Shaping a minibinder against a Citrobacter DUF1064 protein

A histidine stands out from a helix of the target, a DUF1064 domain-containing protein from Citrobacter, near a strand that carries two consecutive tyrosines. All structures and binding outcomes described here are computed, and none is measured.

Target sequence: MLINDFCACVEAWRASKAGQIALLDSAGNGWETWAQSEIWLYCITNPLFVVHREKPAYGAAHLDTRRVDFVVTGKIPFMRPTGISTVEQIFVELKCGAYATPAAIHADITKFSSFYYYSTFSRYVMSITHAGVAYYSV

Starting binder, 79 residues: SELDALLAQLNSLEVAEFGLEATEVAAEVASPGEKVVVEYEIRTKDGRNRTVGVMVPKKDVPEFNRELAERLRKRLAAQ

Predicted structure:
Amino acid sequence: MLINDFCACVEAWRASKAGQIALLDSAGNGWETWAQSEIWLYCITNPLFVVHREKPAYGAAHLDTRRVDFVVTGKIPFMRPTGISTVEQIFVELKCGAYATPAAIHADITKFSSFYYYSTFSRYVMSITHAGVAYYSV
Amino acid sequence: SELDALLAQLNSLEVAEFGLEATEVAAEVASPGEKVVVEYEIRTKDGRNRTVGVMVPKKDVPEFNRELAERLRKRLAAQ
Repeated sequence: MLINDFCACVEAWRASKAGQIALLDSAGNGWETWAQSEIWLYCITNPLFVVHREKPAYGAAHLDTRRVDFVVTGKIPFMRPTGISTVEQIFVELKCGAYATPAAIHADITKFSSFYYYSTFSRYVMSITHAGVAYYSV
Repeated sequence: SELDALLAQLNSLEVAEFGLEATEVAAEVASPGEKVVVEYEIRTKDGRNRTVGVMVPKKDVPEFNRELAERLRKRLAAQ
């Protein structure tokens, strides 16, 4: 599944930046925006998927201008039961460090669940801390 | 620990049923280190099925799954 390939890529990035993450955490600095740019750059050569940042993904753009942190699109097509060849696509919201609390993650999941448009797309909230990476389906 | 963080999150999501089935998912192409994704399916009080994935060192997966199942069983029994 694409989420697992992306998650493994994010974990590899997290491990490569462990020292910088520890420093940012100890300084009390939020690092979510930095992580988004860094993850995008880290994944730019990945053979399995393409990462897009800050895309409108909440509905028709004229009706809902909110953006999702990542849209990840698979490069390997698969055959659907309808006979149509397609690539997997997922939508990911990111929480990092001190802001990746259980309450904040739950609130994001609830927010996504309340928008009907999301029912047709694979959606995740992903948490990154100094200790690891996890994801939660919406 | 990663287990403690997961348990706190599952509590926050209000897991109602111990229907958690652990499936190790090897991301072979994107497994650059010693960690693998362990994927779980849970059911929350609102009746929704959710998927949770956690990056866990491959050598630790059996113990992680055993401890998680034990801690969840105890937590749900205490409700």

At the outset, the binder's second strand pairs with target V133, Y135 and S137, while its helices meet target P102 and H106. Each mutant is made from the best design so far, called the parent, and compared with it. Replacements are always in the binder.

1. The consequence of A8M+S12Y is that predicted binding improves. In helix 1, M8 packs against target P102, which alanine only grazed. In helix 2, Y12 gives up serine's side-chain hydrogen bonds but lays its ring against target P102, A103 and H106. Either larger side chain may help by burying more surface. This mutant becomes the parent.

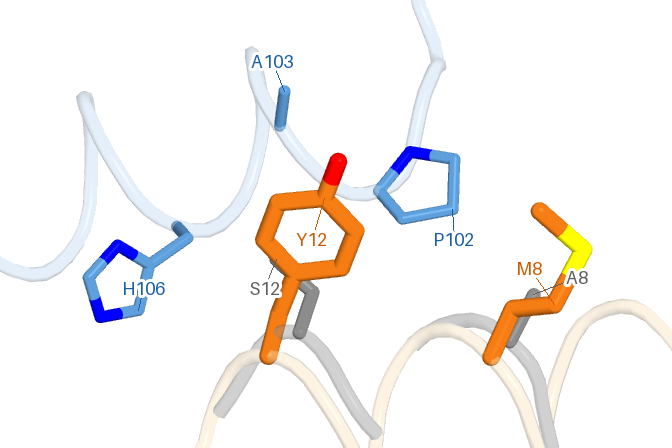
S12Y and A8M near target P102, A103 and H106, with old side chains gray, new ones orange and target residues blue. Only one of the repeated predictions is pictured each time, with dashes for its possible hydrogen bonds; only those that persist from model to model count as bonds in the text.

2. Carrying T23Q+N49D, the binder forms a predicted interaction that matches the parent's. Neither position, in helix 2 and strand 2 respectively, touches the target steadily before or after, which probably explains the indifference. The parent stays.

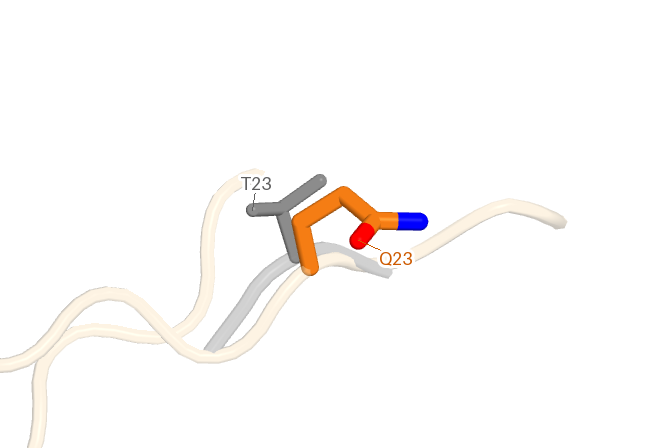
T23Q, with no target residue close enough to draw.

3. Y12S+L13K is worth a look, because it severely impairs predicted binding. The model finds no reliable pose, so the new contacts are unknown. Losing the ring that covered target P102, A103 and H106 is a plausible cause, although the charge replacing the lightly engaged L13 may contribute. The parent stays.

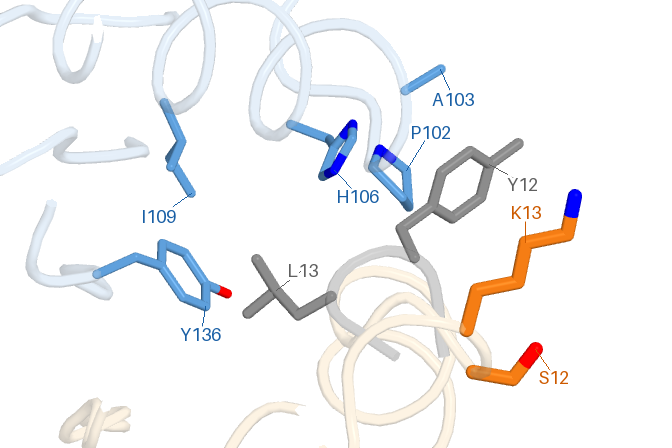
Y12S and L13K laid onto the parent's pose, with target P102, A103, H106, I109 and Y136.

4. The Y12S+T23Q mutant, set against the parent, is a far weaker predicted binder, again without a dependable pose. Since T23Q was tolerated in mutant 2, suspicion falls on the loss of tyrosine packing. The parent is kept.

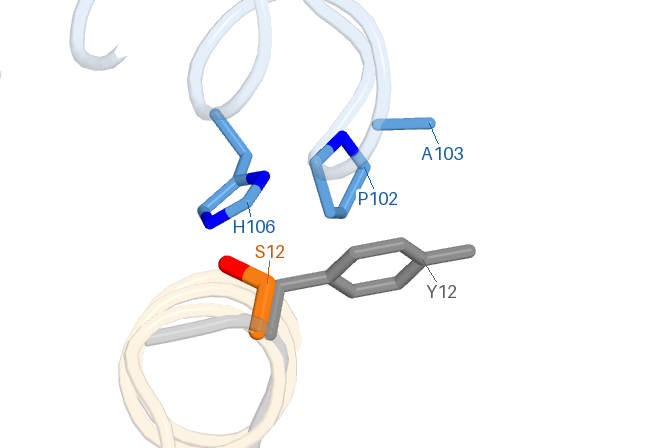
Y12S laid onto the parent's pose, with target P102, A103 and H106.

5. For E2S+M8A, the prediction is that binding improves. In helix 1, S2 hydrogen-bonds to the backbone of target A131, where glutamate only packed. A8 surrenders most of the contact with target P102, and Y12 loses its backbone hydrogen bond to target H106. Methionine thus looks dispensable, suggesting that tyrosine drove the gain in mutant 1. Both replacements are carried forward.

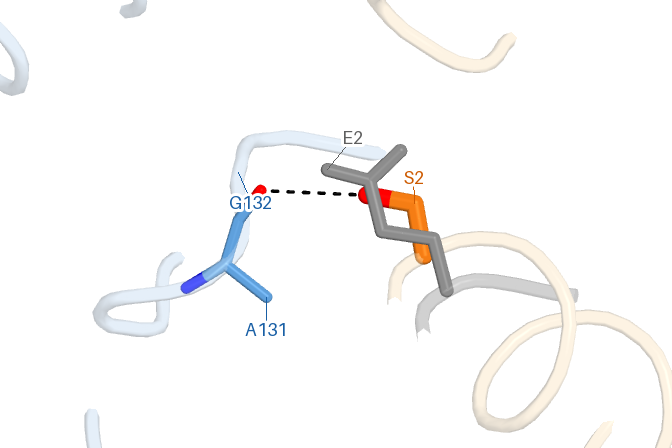
E2S beside target A131 and G132.

6. With L13K+R50I, the binder's predicted interaction is far stronger than the parent's. K13 packs against target H106, which leucine only brushed. In strand 2, I50 lacks arginine's hydrogen bond to the backbone of target S137 and makes only slight contacts. The binder shifts: Q9 leaves target P102 and I105, while Y12 packs against target I109 and hydrogen-bonds to the side chain and backbone of target T110. The new seating may explain the gain, but neither replacement can be credited alone. This becomes the parent.

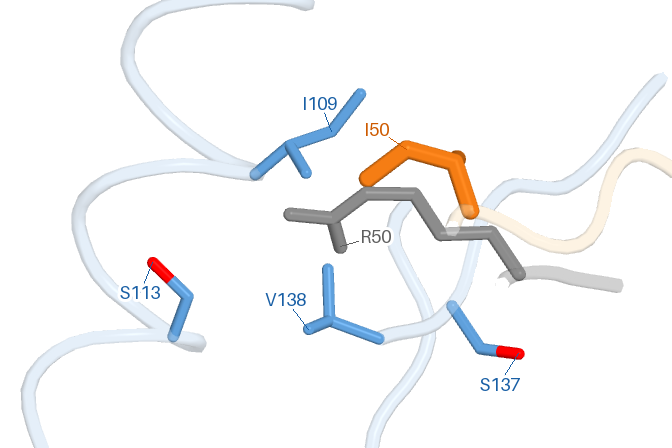
R50I with target I109, S113, S137 and V138.

7. V15L+V37I merits attention because it sharply impairs predicted binding. In strand 1, I37 keeps valine's contacts with target N4, C7 and Y135. In helix 2, position 15 moves from target Y136 to P102 as the binder shifts, and Y12 loses target I109 and T110. The extra bulk may not fit the parent's arrangement. The parent stays.

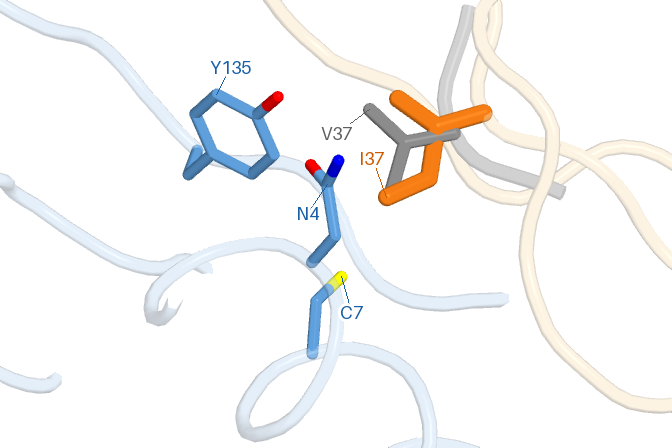
V37I with target N4, C7 and Y135.

8. The E24T+R48E mutant, compared with the parent, is predicted to bind far more weakly. In helix 2, position 24 loses its faint contact with target H130 and A131, while position 48 in strand 2 remains marginal, near target S113. The binder moves, taking Y12 off target H106 and I109, but these slight local contacts do not explain why. Neither replacement is kept.

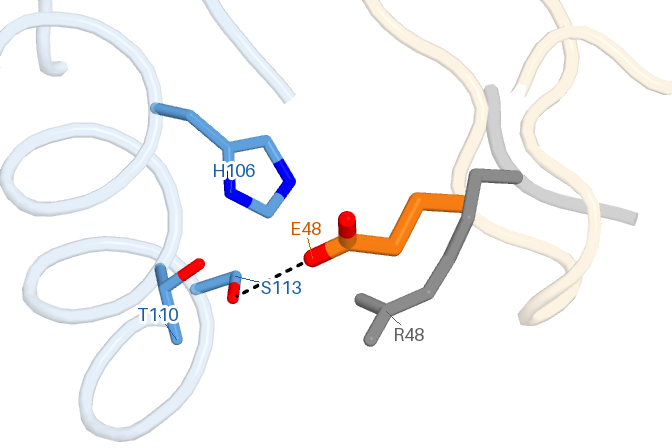
R48E with target H106, T110 and S113.

9. The result of Y12S+K13L is that predicted binding worsens greatly. With their starting residues restored, these positions make much of their original contact: S12 hydrogen-bonds to target P102 and H106, and L13 packs against target H106 and I109. Binder A16 loses target P102, I105 and Y136. Evidently I50 does not hold the newer pose without this pair. The parent stays.

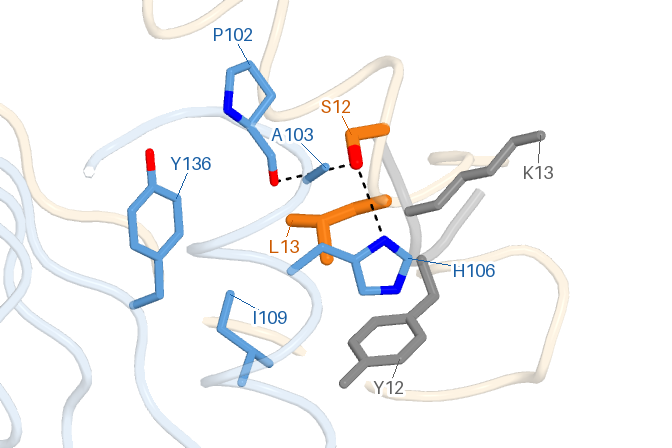
Y12S and K13L, the parent laid onto the mutant's pose, with target P102, A103, H106, I109 and Y136.

10. Bearing Y12W+T51Y, the binder forms a far weaker predicted interaction than the parent. Y51 preserves the strand pairing with target S137. W12 packs against target I105, H106 and Y136 but no longer reaches target I109 or T110, and A16 is dislodged. The larger ring may favor a different seating, though Y51 could share responsibility. The parent stays.

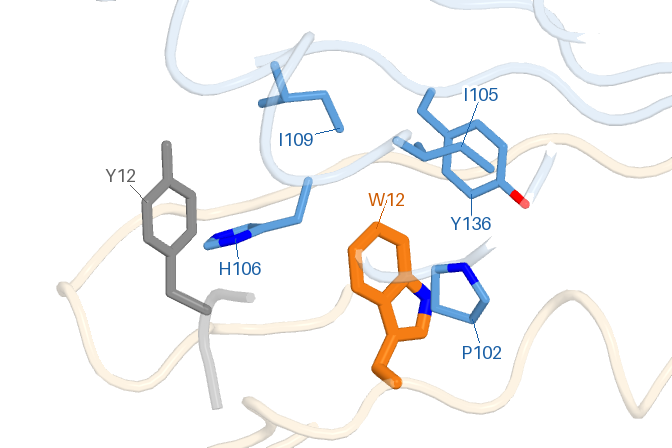
Y12W, the parent laid onto the mutant's pose, with target P102, I105, H106, I109 and Y136.

11. E39Y+G53I is worth examining, because it greatly impairs predicted binding, leaving no credible pose. In the parent, E39 in strand 1 hydrogen-bonds to target Y135, and G53 pairs with that residue's backbone. Two bulky side chains here probably crowd the strand junction. Neither is kept.

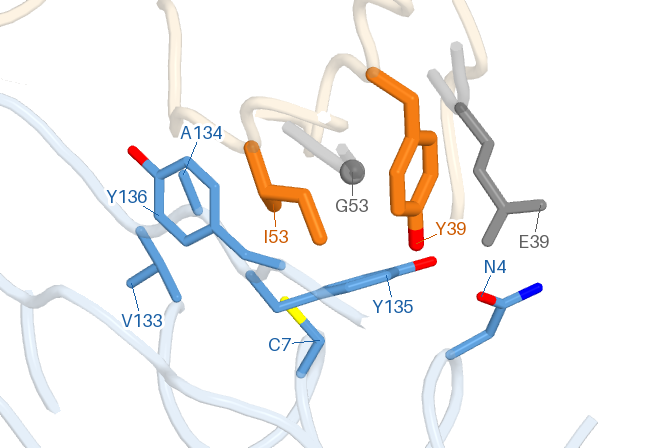
G53I and E39Y laid onto the parent's pose, with target N4, C7, V133, A134, Y135 and Y136.

12. The L20I+E24M mutant, set against the parent, is a much weaker predicted binder. L20 in helix 2 packed against target T101, P102 and I105, and its backbone hydrogen-bonded to target Y136. In the shifted pose neither new residue holds a contact, and Y12 leaves target H106 and I109. Isoleucine's shape may fit poorly, but M24 is an equally possible cause. The parent stays.

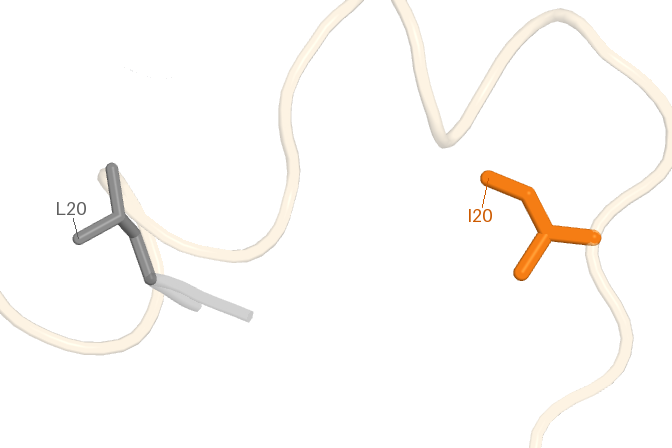
L20I, the parent laid onto the mutant's pose, with no target residue close enough to draw.

13. For K13H+G53P, the computed consequence is that binding worsens greatly, and no pose can be trusted. Proline lacks the amide hydrogen used in strand pairing, so it probably disrupts the link to target Y135. Any effect of histidine replacing the lysine against target H106 cannot be separated. The parent stays.

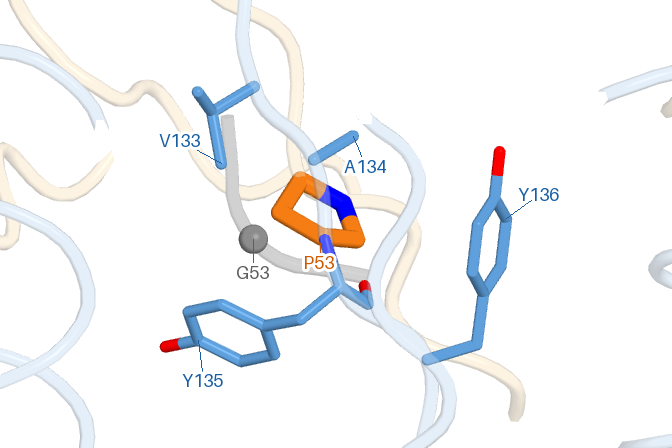
G53P laid onto the parent's pose, with target V133, A134, Y135 and Y136.

14. Carrying L20E+N49S, the binder has a predicted interaction far weaker than the parent's. Position 49 still only skims target S137, but E20 loses all of leucine's contacts, and the binder shifts. A carboxylate is probably ill suited to the largely nonpolar patch around target P102 and I105. The parent is retained.

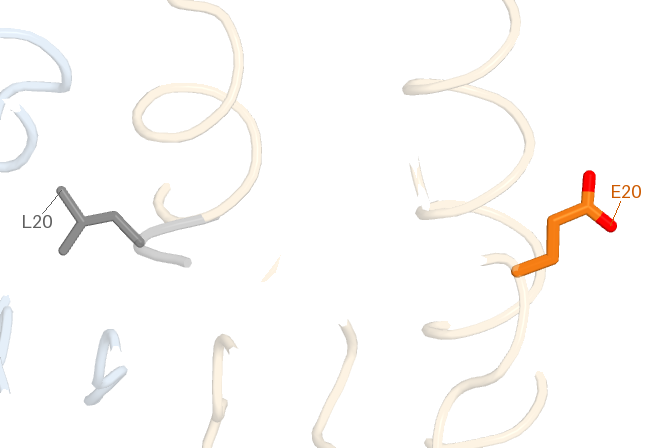
L20E, the parent laid onto the mutant's pose, with no target residue close enough to draw.

15. E17N+V52L deserves a look, because it severely impairs predicted binding. In helix 2, N17 loses glutamate's packing against target P102. In strand 2, L52 still meets target Y136, but the binder moves and Y12 loses target I109 and T110. Either the shorter reach at 17 or the added bulk at 52 could be responsible. The parent stays.

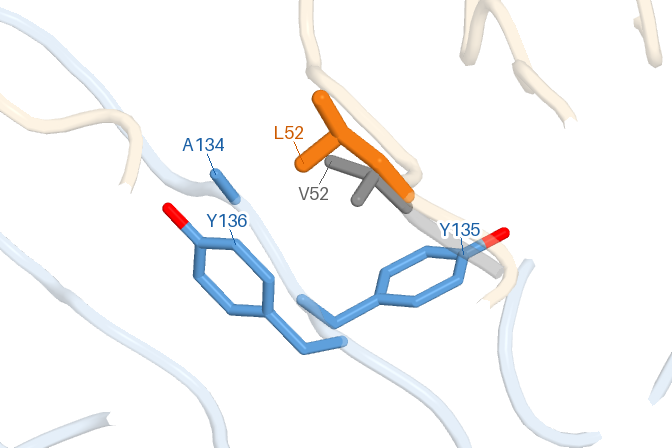
V52L with target A134, Y135 and Y136.

16. The K13E+L20V mutant, set against the parent, is an equivalent predicted binder. E13 only grazes target H106, while A16 gains contact with it. V20 keeps target P102 and the backbone hydrogen bond to target Y136. Position 13 therefore seems not to need a positive charge, and since valine is branched like isoleucine, branching alone cannot explain mutant 12. The parent stays.

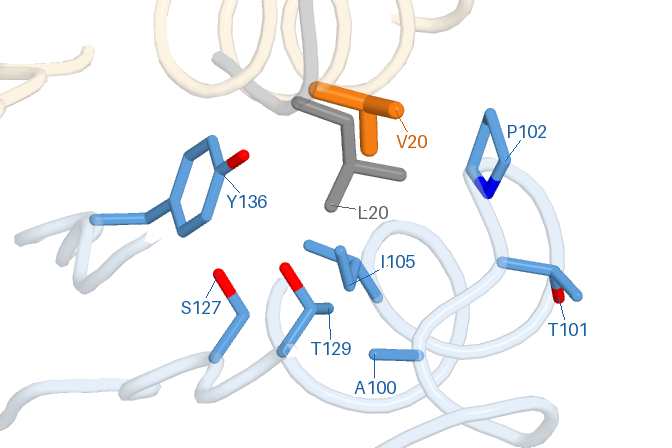
L20V with target A100, T101, P102, I105, S127, T129 and Y136.

17. The effect of V15M+E39I is that predicted binding worsens greatly. M15 loses valine's packing against target Y136, and I39 cannot hydrogen-bond to target Y135. The pose shifts, separating Y12 from target T110. As in mutant 7, a larger side chain at 15 accompanies displacement, although I39 may contribute. Neither is kept.

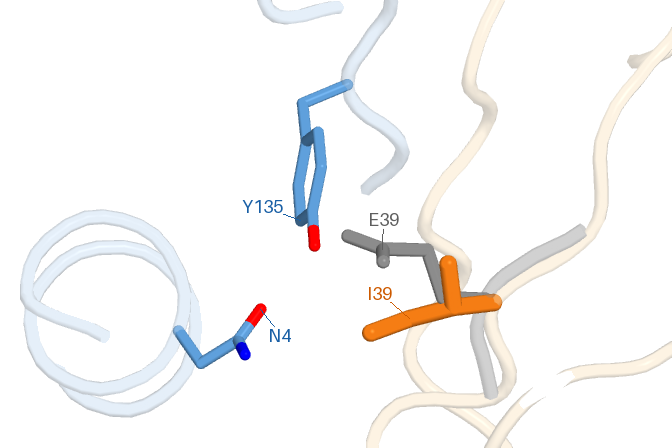
E39I with target N4 and Y135.

18. Carrying Y12S+T23Q, the binder forms a predicted interaction that matches the present parent's. S12 loses the contacts with target I109 and T110 and scarcely reaches target H106. However, Q23 extends threonine's packing against target G132 and A134 to V133, and hydrogen-bonds to target S127, T129 and G132. This network plausibly offsets the missing ring. The same pair fared badly in mutant 4, when position 23 in the parent had no steady contact, so its effect appears to depend on the pose. The parent stays.

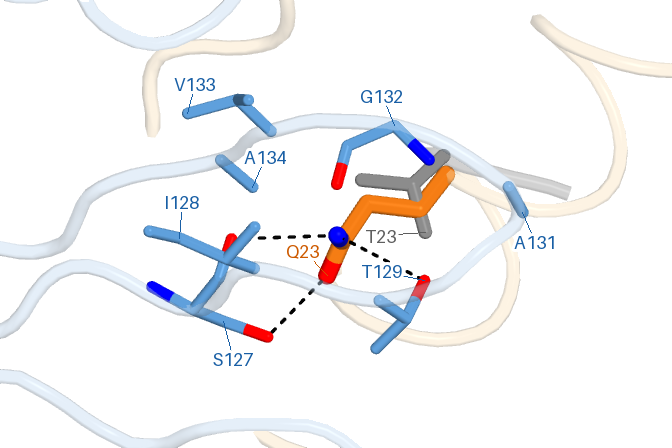
T23Q with target S127, I128, T129, A131, G132, V133 and A134.

19. E17Q+E39D is worth a look, because it leaves predicted binding about the same. Q17 keeps the packing against target P102, suggesting that length matters there more than charge. The shorter D39 loses the hydrogen bond to target Y135, and Y12 loses its bonds to target T110, so neither link seems essential. The parent stays.

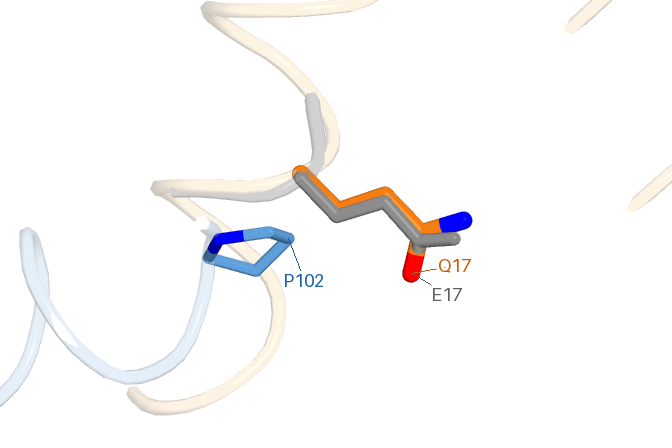
E17Q beside target P102.

The best design overall is mutant 6, which carries E2S+S12Y+L13K+R50I relative to the start. Its modelled interface is confident and its predicted binding far better.

Final sequence: SSLDALLAQLNYKEVAEFGLEATEVAAEVASPGEKVVVEYEIRTKDGRNITVGVMVPKKDVPEFNRELAERLRKRLAAQ

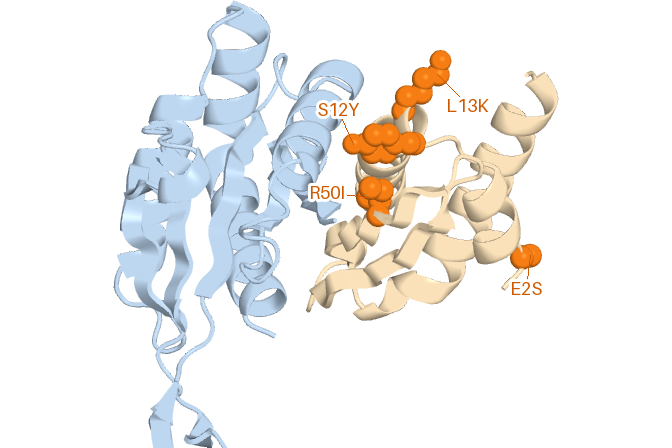
The final complex, with the target pale blue, the binder pale orange and side chains that differ from the start as orange spheres.

The predictions favor a binder that pairs a strand with this target and lays a helix alongside. Binder T51, G53 and M55 pair with target S137, Y135 and V133, with glycine preferred at 53 over isoleucine or proline. Binder V37 and M55 pack around target C7, and K35 forms a salt bridge with target E11, although that bridge is untested. Position 39 tolerates either acidic residue.

On the helix, the predictions favor tyrosine at 12 against target H106 and I109, though serine is tolerated in the final background when glutamine at 23 reaches target S127 and T129. Position 13 accepts lysine or glutamate. The patch at target P102 and I105 suits alanine at 16, glutamate or glutamine at 17, and leucine or valine at 20, while target Y136 suits valine at 15 and 52. Best avoided are extra bulk at 15, 52 and 53, tryptophan at 12, a charge at 20 and changes at 24, with the caution that each was tried only alongside another replacement.